The target is an Apea-like HEPN domain-containing protein from Novosphingobium, or possibly one domain of it. Its site combines exposed strands bearing hydrophobic side chains with neighbouring helices and charged residues. The binder was a 72-residue minibinder.

Target sequence: MDLQAISNQEALDGIELLLARSDFLDAFADLETAVLRVLRSCGTVPKGEPFSQRVKALKTAEKTTLIAKSNHAQRDQIADEIMALLQIRADIVHSRMSIRTIDGKLAAFFLNVQETGALFPACRILNHSELKQLSSMVTRLTERISALNRVNPASSPRPPSLGGAGVP

Starting binder: SEEIEGQISRQAARDILAFLREELGLDDDDDDDLLREYNVRLTYRPPNSTKPILRTSKDVTVRNDGSFRIRQ

Predicted complex (target, then binder):
């Protein structure tokens, strides 16, 4: 086996890990924008609060009044999935990404230095496939949350003075 | 809630420990009481699982031999 050829492939795999992290962070920013748009379309005026509080607000009926009651279970499930992603995002943004081998395969290591109450910071380990799956999940969540705010086309309702400006 | 036990490979445990020693500036000392346990956020996916990655991702404390416990 050519040691130089192995080293070159590891460098390319490392670049792909960096790109996958970047794609995840960009996809997450799009999700943050989509959540903001849903809250605004329901008449909720977010004020500089943390994103986690905006996600929790999705589950509050008075803050999401334009979401049909038949979709509340899906709304709540989407919010729970977003909350689960927040820890992964925190591990990525609060650490320097290190590319190391685990079981002979390259992975991204994230040492989250903001973990409190632990003797050592938490270490998150994600390979390339896992990072790509996370990006896809975030993109799908953006699509799913945006779809909750659509008016039911079969009902042909009278134009409401407040309810006509939903997020597409 | 009940604790669930699991195990990562010994090679994975050695690789994680080597990373932690380097990043935390610890010596390569065989007597490493400081790293008897460490926090790892693992993603576990059973073979052929269709479950989303978030349902298989676990926050665990891992012992230096690779064994771990999951609490609620």
């Amino acid at each position: 086996m050519d040691l130089q050829a192995i080293s070159n492939q590891e460098a390319l795999d490392g670049i792909e890990l960096l790109l996958a992290r970047s794609d995840f962070l960009d996809a997450f920013a799009d999700l943050e924008t989509a959540v903001l748009r849903v809250l605004r379309s329901c008449g909720t005026v977010p004020k500089g609060e943390p994103f986690s509080q905006r996600v929790k607000a999705l589950k509050t009926a008075e803050k999401t009044t334009l979401i049909a009651k038949s979709n509340h279970a899906q709304r709540d499930q989407i919010a729970d999935e977003i909350m689960a992603l927040l820890q992964i995002r925190a591990d990525i943004v609060h650490s320097r990404m290190s590319i190391r081998t685990i079981d002979g395969k390259l992975a991204a290591f994230f040492l989250n230095v903001q973990e409190t109450g632990a003797l050592f910071p938490a270490c998150r380990i994600l390979n390339h496939s896992e990072l790509k799956q996370l990006s896809s999940m975030v993109t799908r969540l953006t699509e799913r949350i945006s779809a909750l705010n659509r008016v039911n086309p079969a009902s042909s309702p009278r134009p409401p003075s407040l309810g006509g400006a939903g997020v597409p | 809630s009940e604790e669930i036990e699991g195990q990562i490979s010994r090679q994975a445990a050695r690789d994680i420990l080597a990373f932690l020693r380097e990043e935390l500036g610890l010596d390569d000392d065989d007597d490493d009481d400081l790293l008897r346990e460490y926090n790892v956020r693992l993603t576990y996916r059973p073979p052929n699982s269709t479950k989303p990655i978030l349902r298989t991702s676990k926050d665990v404390t891992v012992r230096n031999d690779g064994s771990f416990r999951i609490r609620q």

Initially, the binder's first helix lay across target I102, F109, L111 and C123, while its first strand paired with the target backbone at C123. Every structure and binding effect described here is a computational prediction, not a measurement.

## Trial 1: D15N/S57E

Under D15N/S57E, the interface was predicted to weaken. Binder D15, in the helix, had packed against target I102 and hydrogen-bonded to the D103 backbone, while loop residue S57 hydrogen-bonded to target R124. The variant could not be placed reliably, so its contacts were unknown.

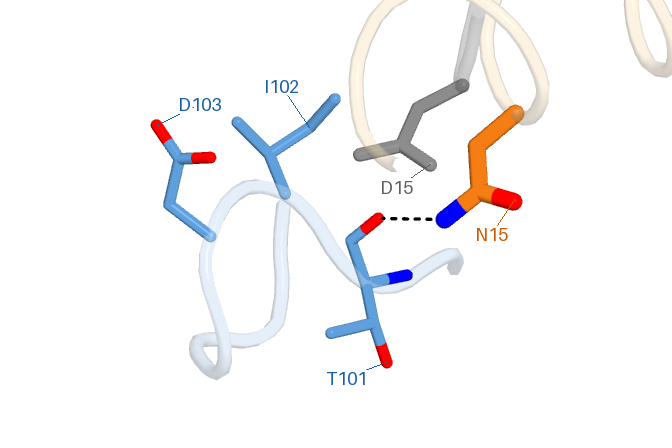
D15N near target T101, I102 and D103, with the old side chain gray, the new one orange and target residues blue. Each close-up shows one of several predicted models, with close polar atoms joined by dashes; some don't hold up in repeat predictions, and the text doesn't count them.

## Trial 2: L24S/L34M

Carrying L24S/L34M, the binder was computed to bind less well than the starting design. Binder L24 had grazed target L111 and P121, and L34 had brushed target L119. Serine may have removed useful hydrophobic surface, but the placement was uncertain and neither change was isolated.

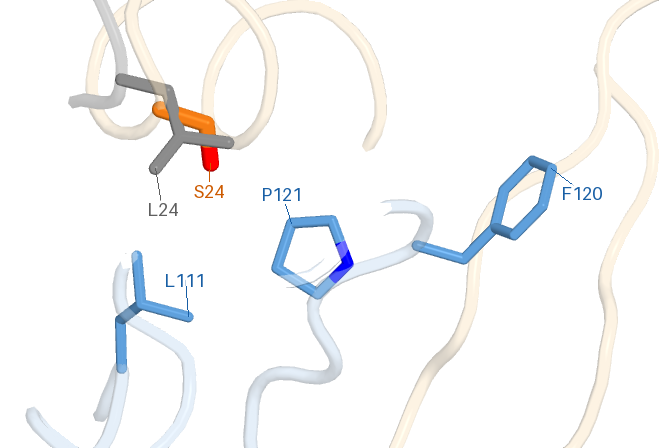
L24S beside target L111, F120 and P121.

## Trial 3: A12Y/L54W

The A12Y/L54W variant was expected to bind more weakly. Binder A12 had sat against target I102, and loop residue L54 against target E81 and M137. Large aromatics might have crowded either spot, though no dependable arrangement emerged to show it.

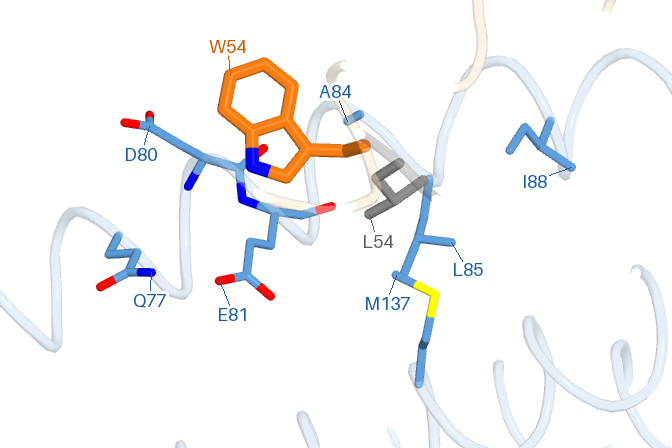
L54W, laid onto the earlier design's pose, near target E81, L85 and M137.

## Trial 4: D15N

With D15N alone, the modelled complex was likely looser. Asparagine removed a negative charge close to target D103, which might have seemed helpful. Yet the binder no longer had a well-defined position, and the contacts did not explain the loss.

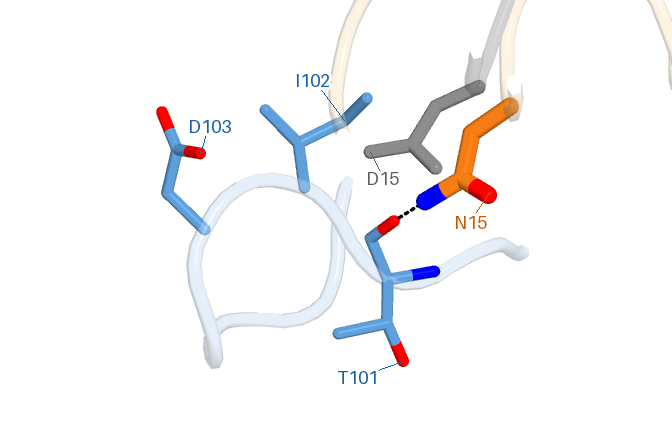
D15N beside target T101, I102 and D103.

## Trial 5: S9N

With S9N, the predicted association seemed to deteriorate. Binder S9, just before the helix, had hydrogen-bonded to target D103. Asparagine can also donate a hydrogen bond, but its longer reach may have fitted poorly; the variant's position was unresolved.

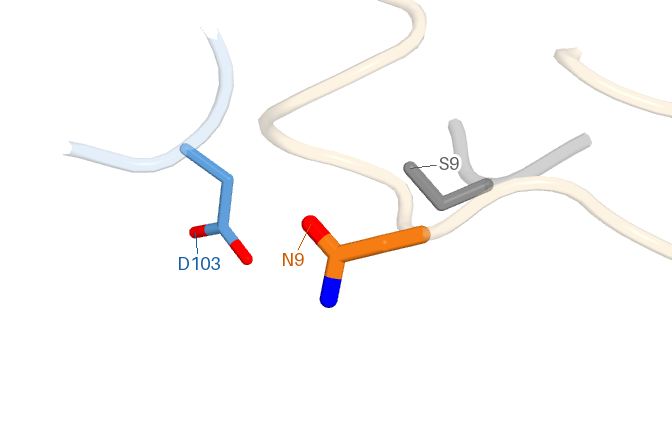
S9N near target D103.

## Trial 6: V40G/L42E

In the V40G/L42E variant, the binder's computed hold was weaker. Both positions lay in the pairing strand, V40 lightly touching target C123 and I125, and L42 target R124. Glycine and glutamate both suit strands less well, which may account for the loss and the uncertain docking.

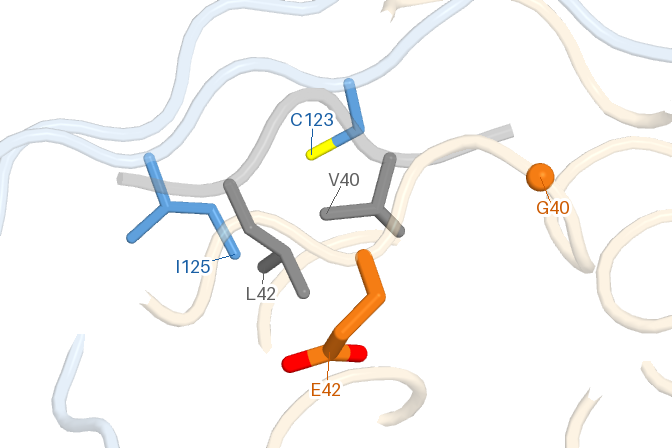
V40G/L42E, laid onto the earlier design's pose, beside target C123 and I125.

## Trial 7: I16W/L34F

Under I16W/L34F, the modelled interface weakened. Binder I16 had nestled against target I102 and I125, whereas L34 was peripheral. Tryptophan may have been too bulky there, but with paired changes and no trustworthy placement, that remained a guess.

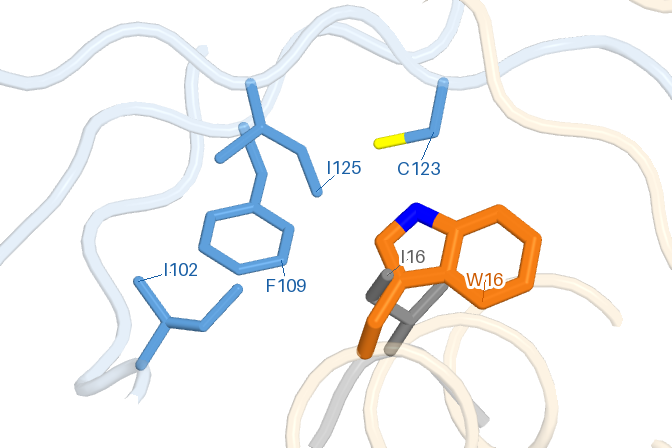
I16W among target I102, F109, C123 and I125.

## Trial 8: T43Y

Carrying T43Y, the binder improved in predicted binding. Threonine, in the binder's first strand, had packed only against target E130. Tyrosine kept that contact and reached target I88, L126, L134 and M137, while binder L54 picked up target L141. The ring probably helped by covering hydrophobic surface beyond threonine's reach. This became the best design so far, and T43Y was carried forward.

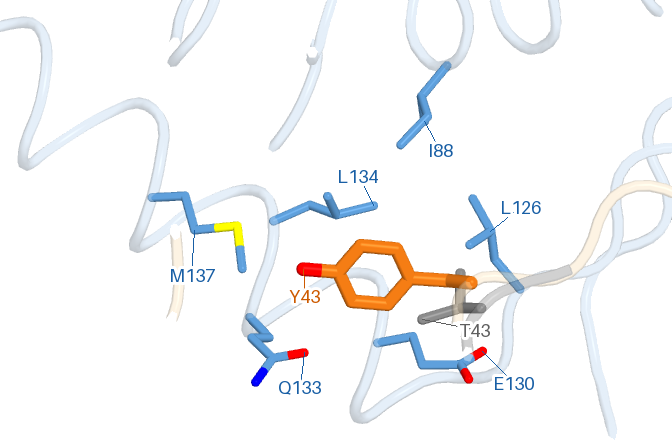
T43Y among target I88, L126, E130, L134 and M137.

## Trial 9: D15N/N39F

The D15N/N39F variant was predicted to bind far more weakly than the T43Y design. Binder N39 had shared a backbone hydrogen bond with target C123. Phenylalanine could in principle keep that bond, but no reliable complex emerged, and its effect could not be separated from that of D15N.

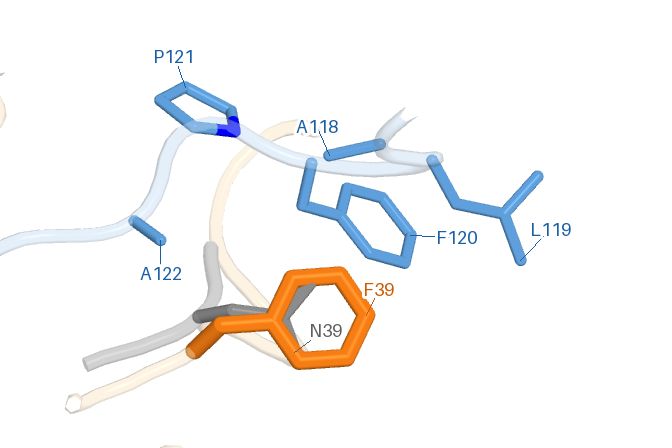
N39F near target F120, P121 and A122.

## Trial 10: D15N

With only D15N added to the T43Y design, the computed complex was likely much looser. The contacts of binder D15 with target I102 and D103 again gave way to an uncertain placement. D15N was therefore enough for a large loss without N39F.

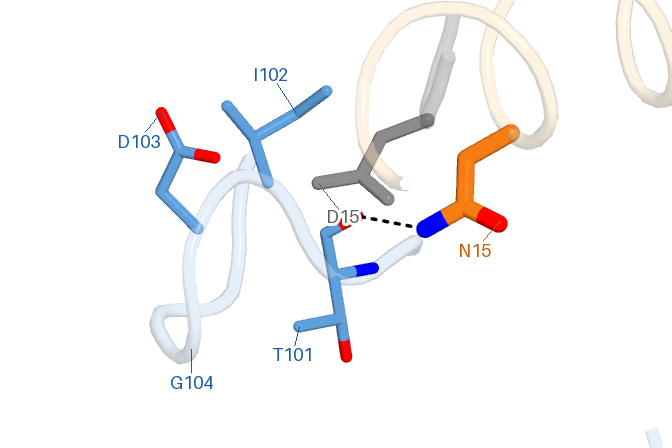
D15N beside target T101, I102, D103 and G104.

## Trial 11: E23D

With E23D, the modelled association seemed to deteriorate. Binder E23, in the helix, had formed a salt bridge with target R100; aspartate merely brushed target R96 and L111. Binder A12 and I16 also lost their packing on target I102. The charge was unchanged, so the shorter reach was the likely problem.

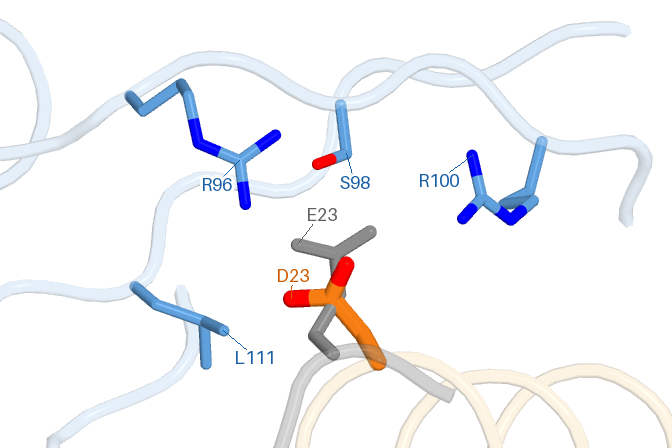
E23D near target R96, S98, R100 and L111.

## Trial 12: R41Y

In the R41Y variant, the predicted hold was weaker. Tyrosine preserved the strand's backbone bonds to target C123 and I125 and its packing on target A122 and R124. It gave up arginine's salt bridges with target D91 and E115, which apparently mattered more than relieving the repulsion from R124.

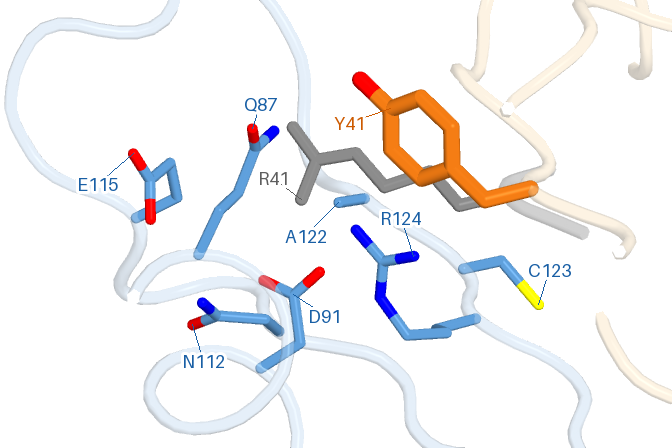
R41Y among target D91, E115, A122 and R124.

## Trial 13: D15N/L35I

Under D15N/L35I, the interface was computed to become far weaker, and the binder's position was again doubtful. Binder L35, in a loop, had no persistent target contact in the best design so far. Since D15N alone had caused a large loss, little could be inferred about isoleucine.

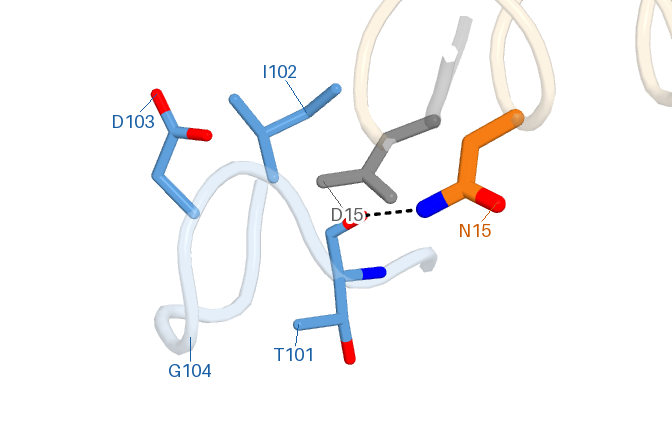
D15N next to target T101, I102, D103 and G104.

## Trial 14: L34A

Carrying L34A, the binder was impaired in predicted binding. Leucine had only skimmed target F120, and alanine made no lasting contact. Elsewhere, binder Y43 gained a hydrogen bond to target Q133 but left I88, and binder R41 and L54 lost some packing. Leucine may have supported the binder's arrangement indirectly.

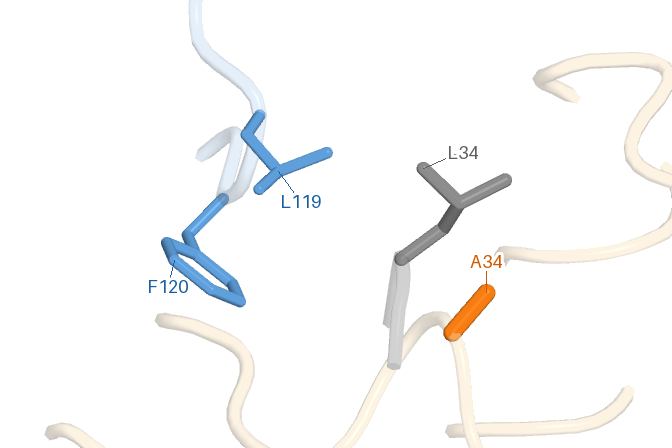
L34A near target L119 and F120.

## Trial 15: Q7G/Q11E

The Q7G/Q11E variant was predicted to bind far more tightly than the T43Y design. Neither new residue contacted the target steadily; previously, binder Q7 had stayed clear and Q11 had just grazed target D103. Instead, the binder shifted. Its S9 and D15 released their hydrogen bonds to target D103, while its F19 gained packing on target F110 and L111, and its L24 on L111.

The strand pairing also slid: binder Y43 took over the backbone bonds to target C123 and I125, and binder R41 paired with target P121 and C123. Glycine's flexibility or repulsion between glutamate and target D103 might have encouraged the move, but neither change was tested alone. Both were carried forward.

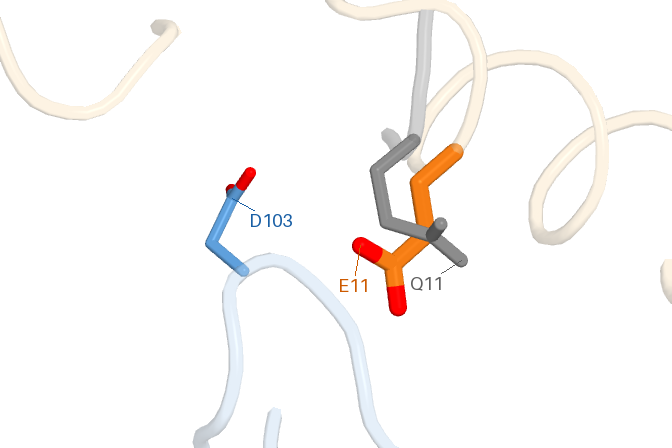
Q11E near target D103.

## Trial 16: D15N

With D15N, the modelled complex was likely no different in strength from the best design so far. Binder D15 now only skirted target T101, I102 and F109, and asparagine added a hydrogen bond to the T101 backbone. Aspartate's importance apparently depended on the earlier pose, where it engaged target D103. The change was not kept.

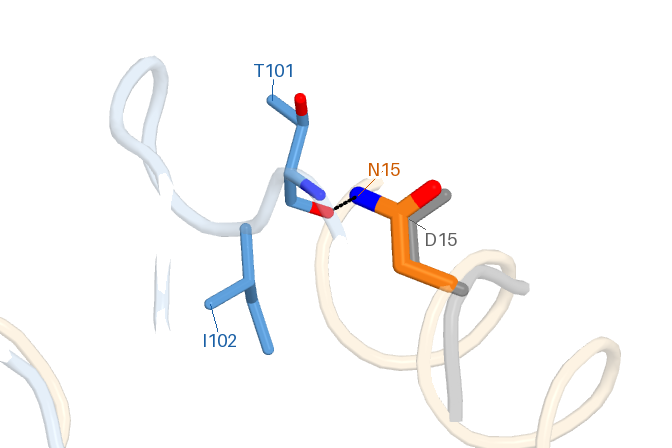
D15N beside target T101 and I102.

## Trial 17: N39F/S57I

With N39F/S57I, the predicted association seemed to deteriorate sharply. Binder N39 had packed against target F120, whereas phenylalanine found no stable partner; position 57 had none before or after. Binder R45 lost its salt bridge to target E130, and binder Y44 and I53 lost packing on target D103 and Q133, respectively. The disruption spread widely and could not be assigned to either change.

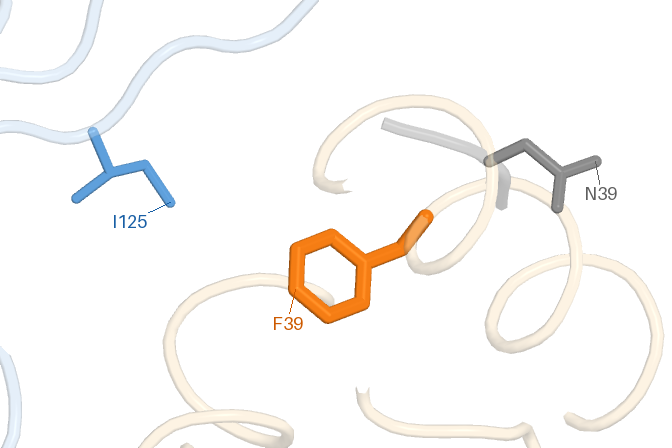
N39F near target I125, with the old binder laid onto the new pose.

## Trial 18: A12L

In the A12L variant, the computed hold was weaker. Leucine still packed against target I102, but binder I16 and Y44 lost their contacts with it, and binder L20 left target C123. Binder L42 gained target I125, apparently too little compensation. The larger side chain probably propped the helix away from the surface.

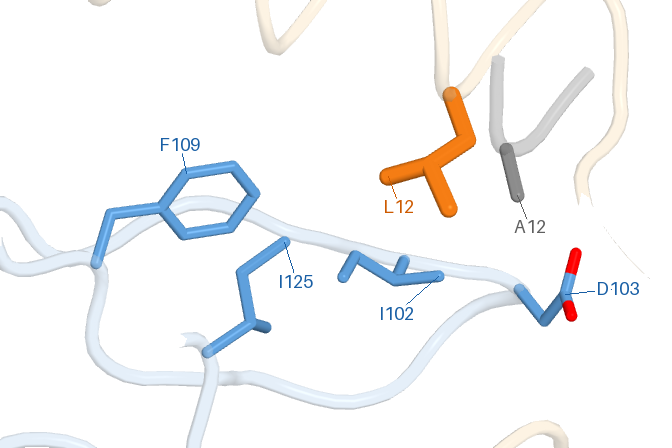
A12L among target I102, D103, F109 and I125.

## The final design

The best design overall carried Q7G/Q11E/T43Y. It was predicted to bind far better than the start, with a confidently modelled interface.

Final binder: SEEIEGGISREAARDILAFLREELGLDDDDDDDLLREYNVRLYYRPPNSTKPILRTSKDVTVRNDGSFRIRQ

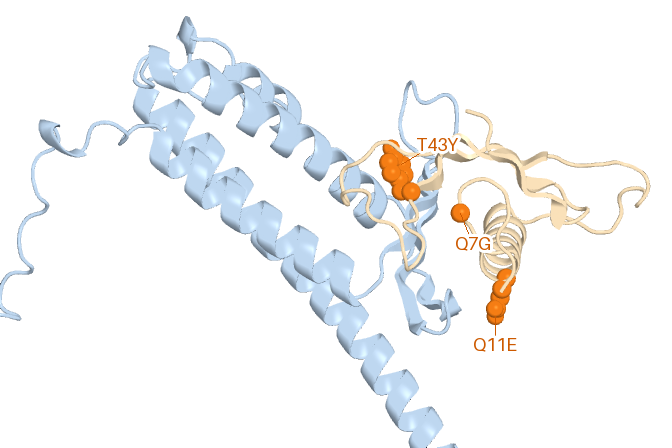
The final complex, with the target pale blue, the binder pale orange and side chains differing from the start as orange spheres.

## What this target wants

The predictions favor a helix with hydrophobic side chains against the target's strands: a small residue at binder position 12 and isoleucine at 16 against target I102, F19 across target F109, F110, L111 and C123, and leucines at 20 and 24. Glutamates at binder positions 22 and 23 have the reach to meet target R100 and R96.

They also favor a strand pairing with target P121, C123 and I125 through binder R41 and Y43, whose ring finally lay on target A122 and R124. Beyond it, binder Y44 covers target I102 and I125, binder R45 pairs with target E130, and aliphatic I53 and L54 cover target L85, L134 and M137.

The predictions argue against enlarging binder position 12 and, at least in the earlier pose, against shortening E23, trimming L34, or making S9N, D15N or R41Y. Paired changes also cast doubt on phenylalanine at 39 and on poor strand formers at 40 and 42. Any such preference needs rechecking when the pose moves, as D15N showed.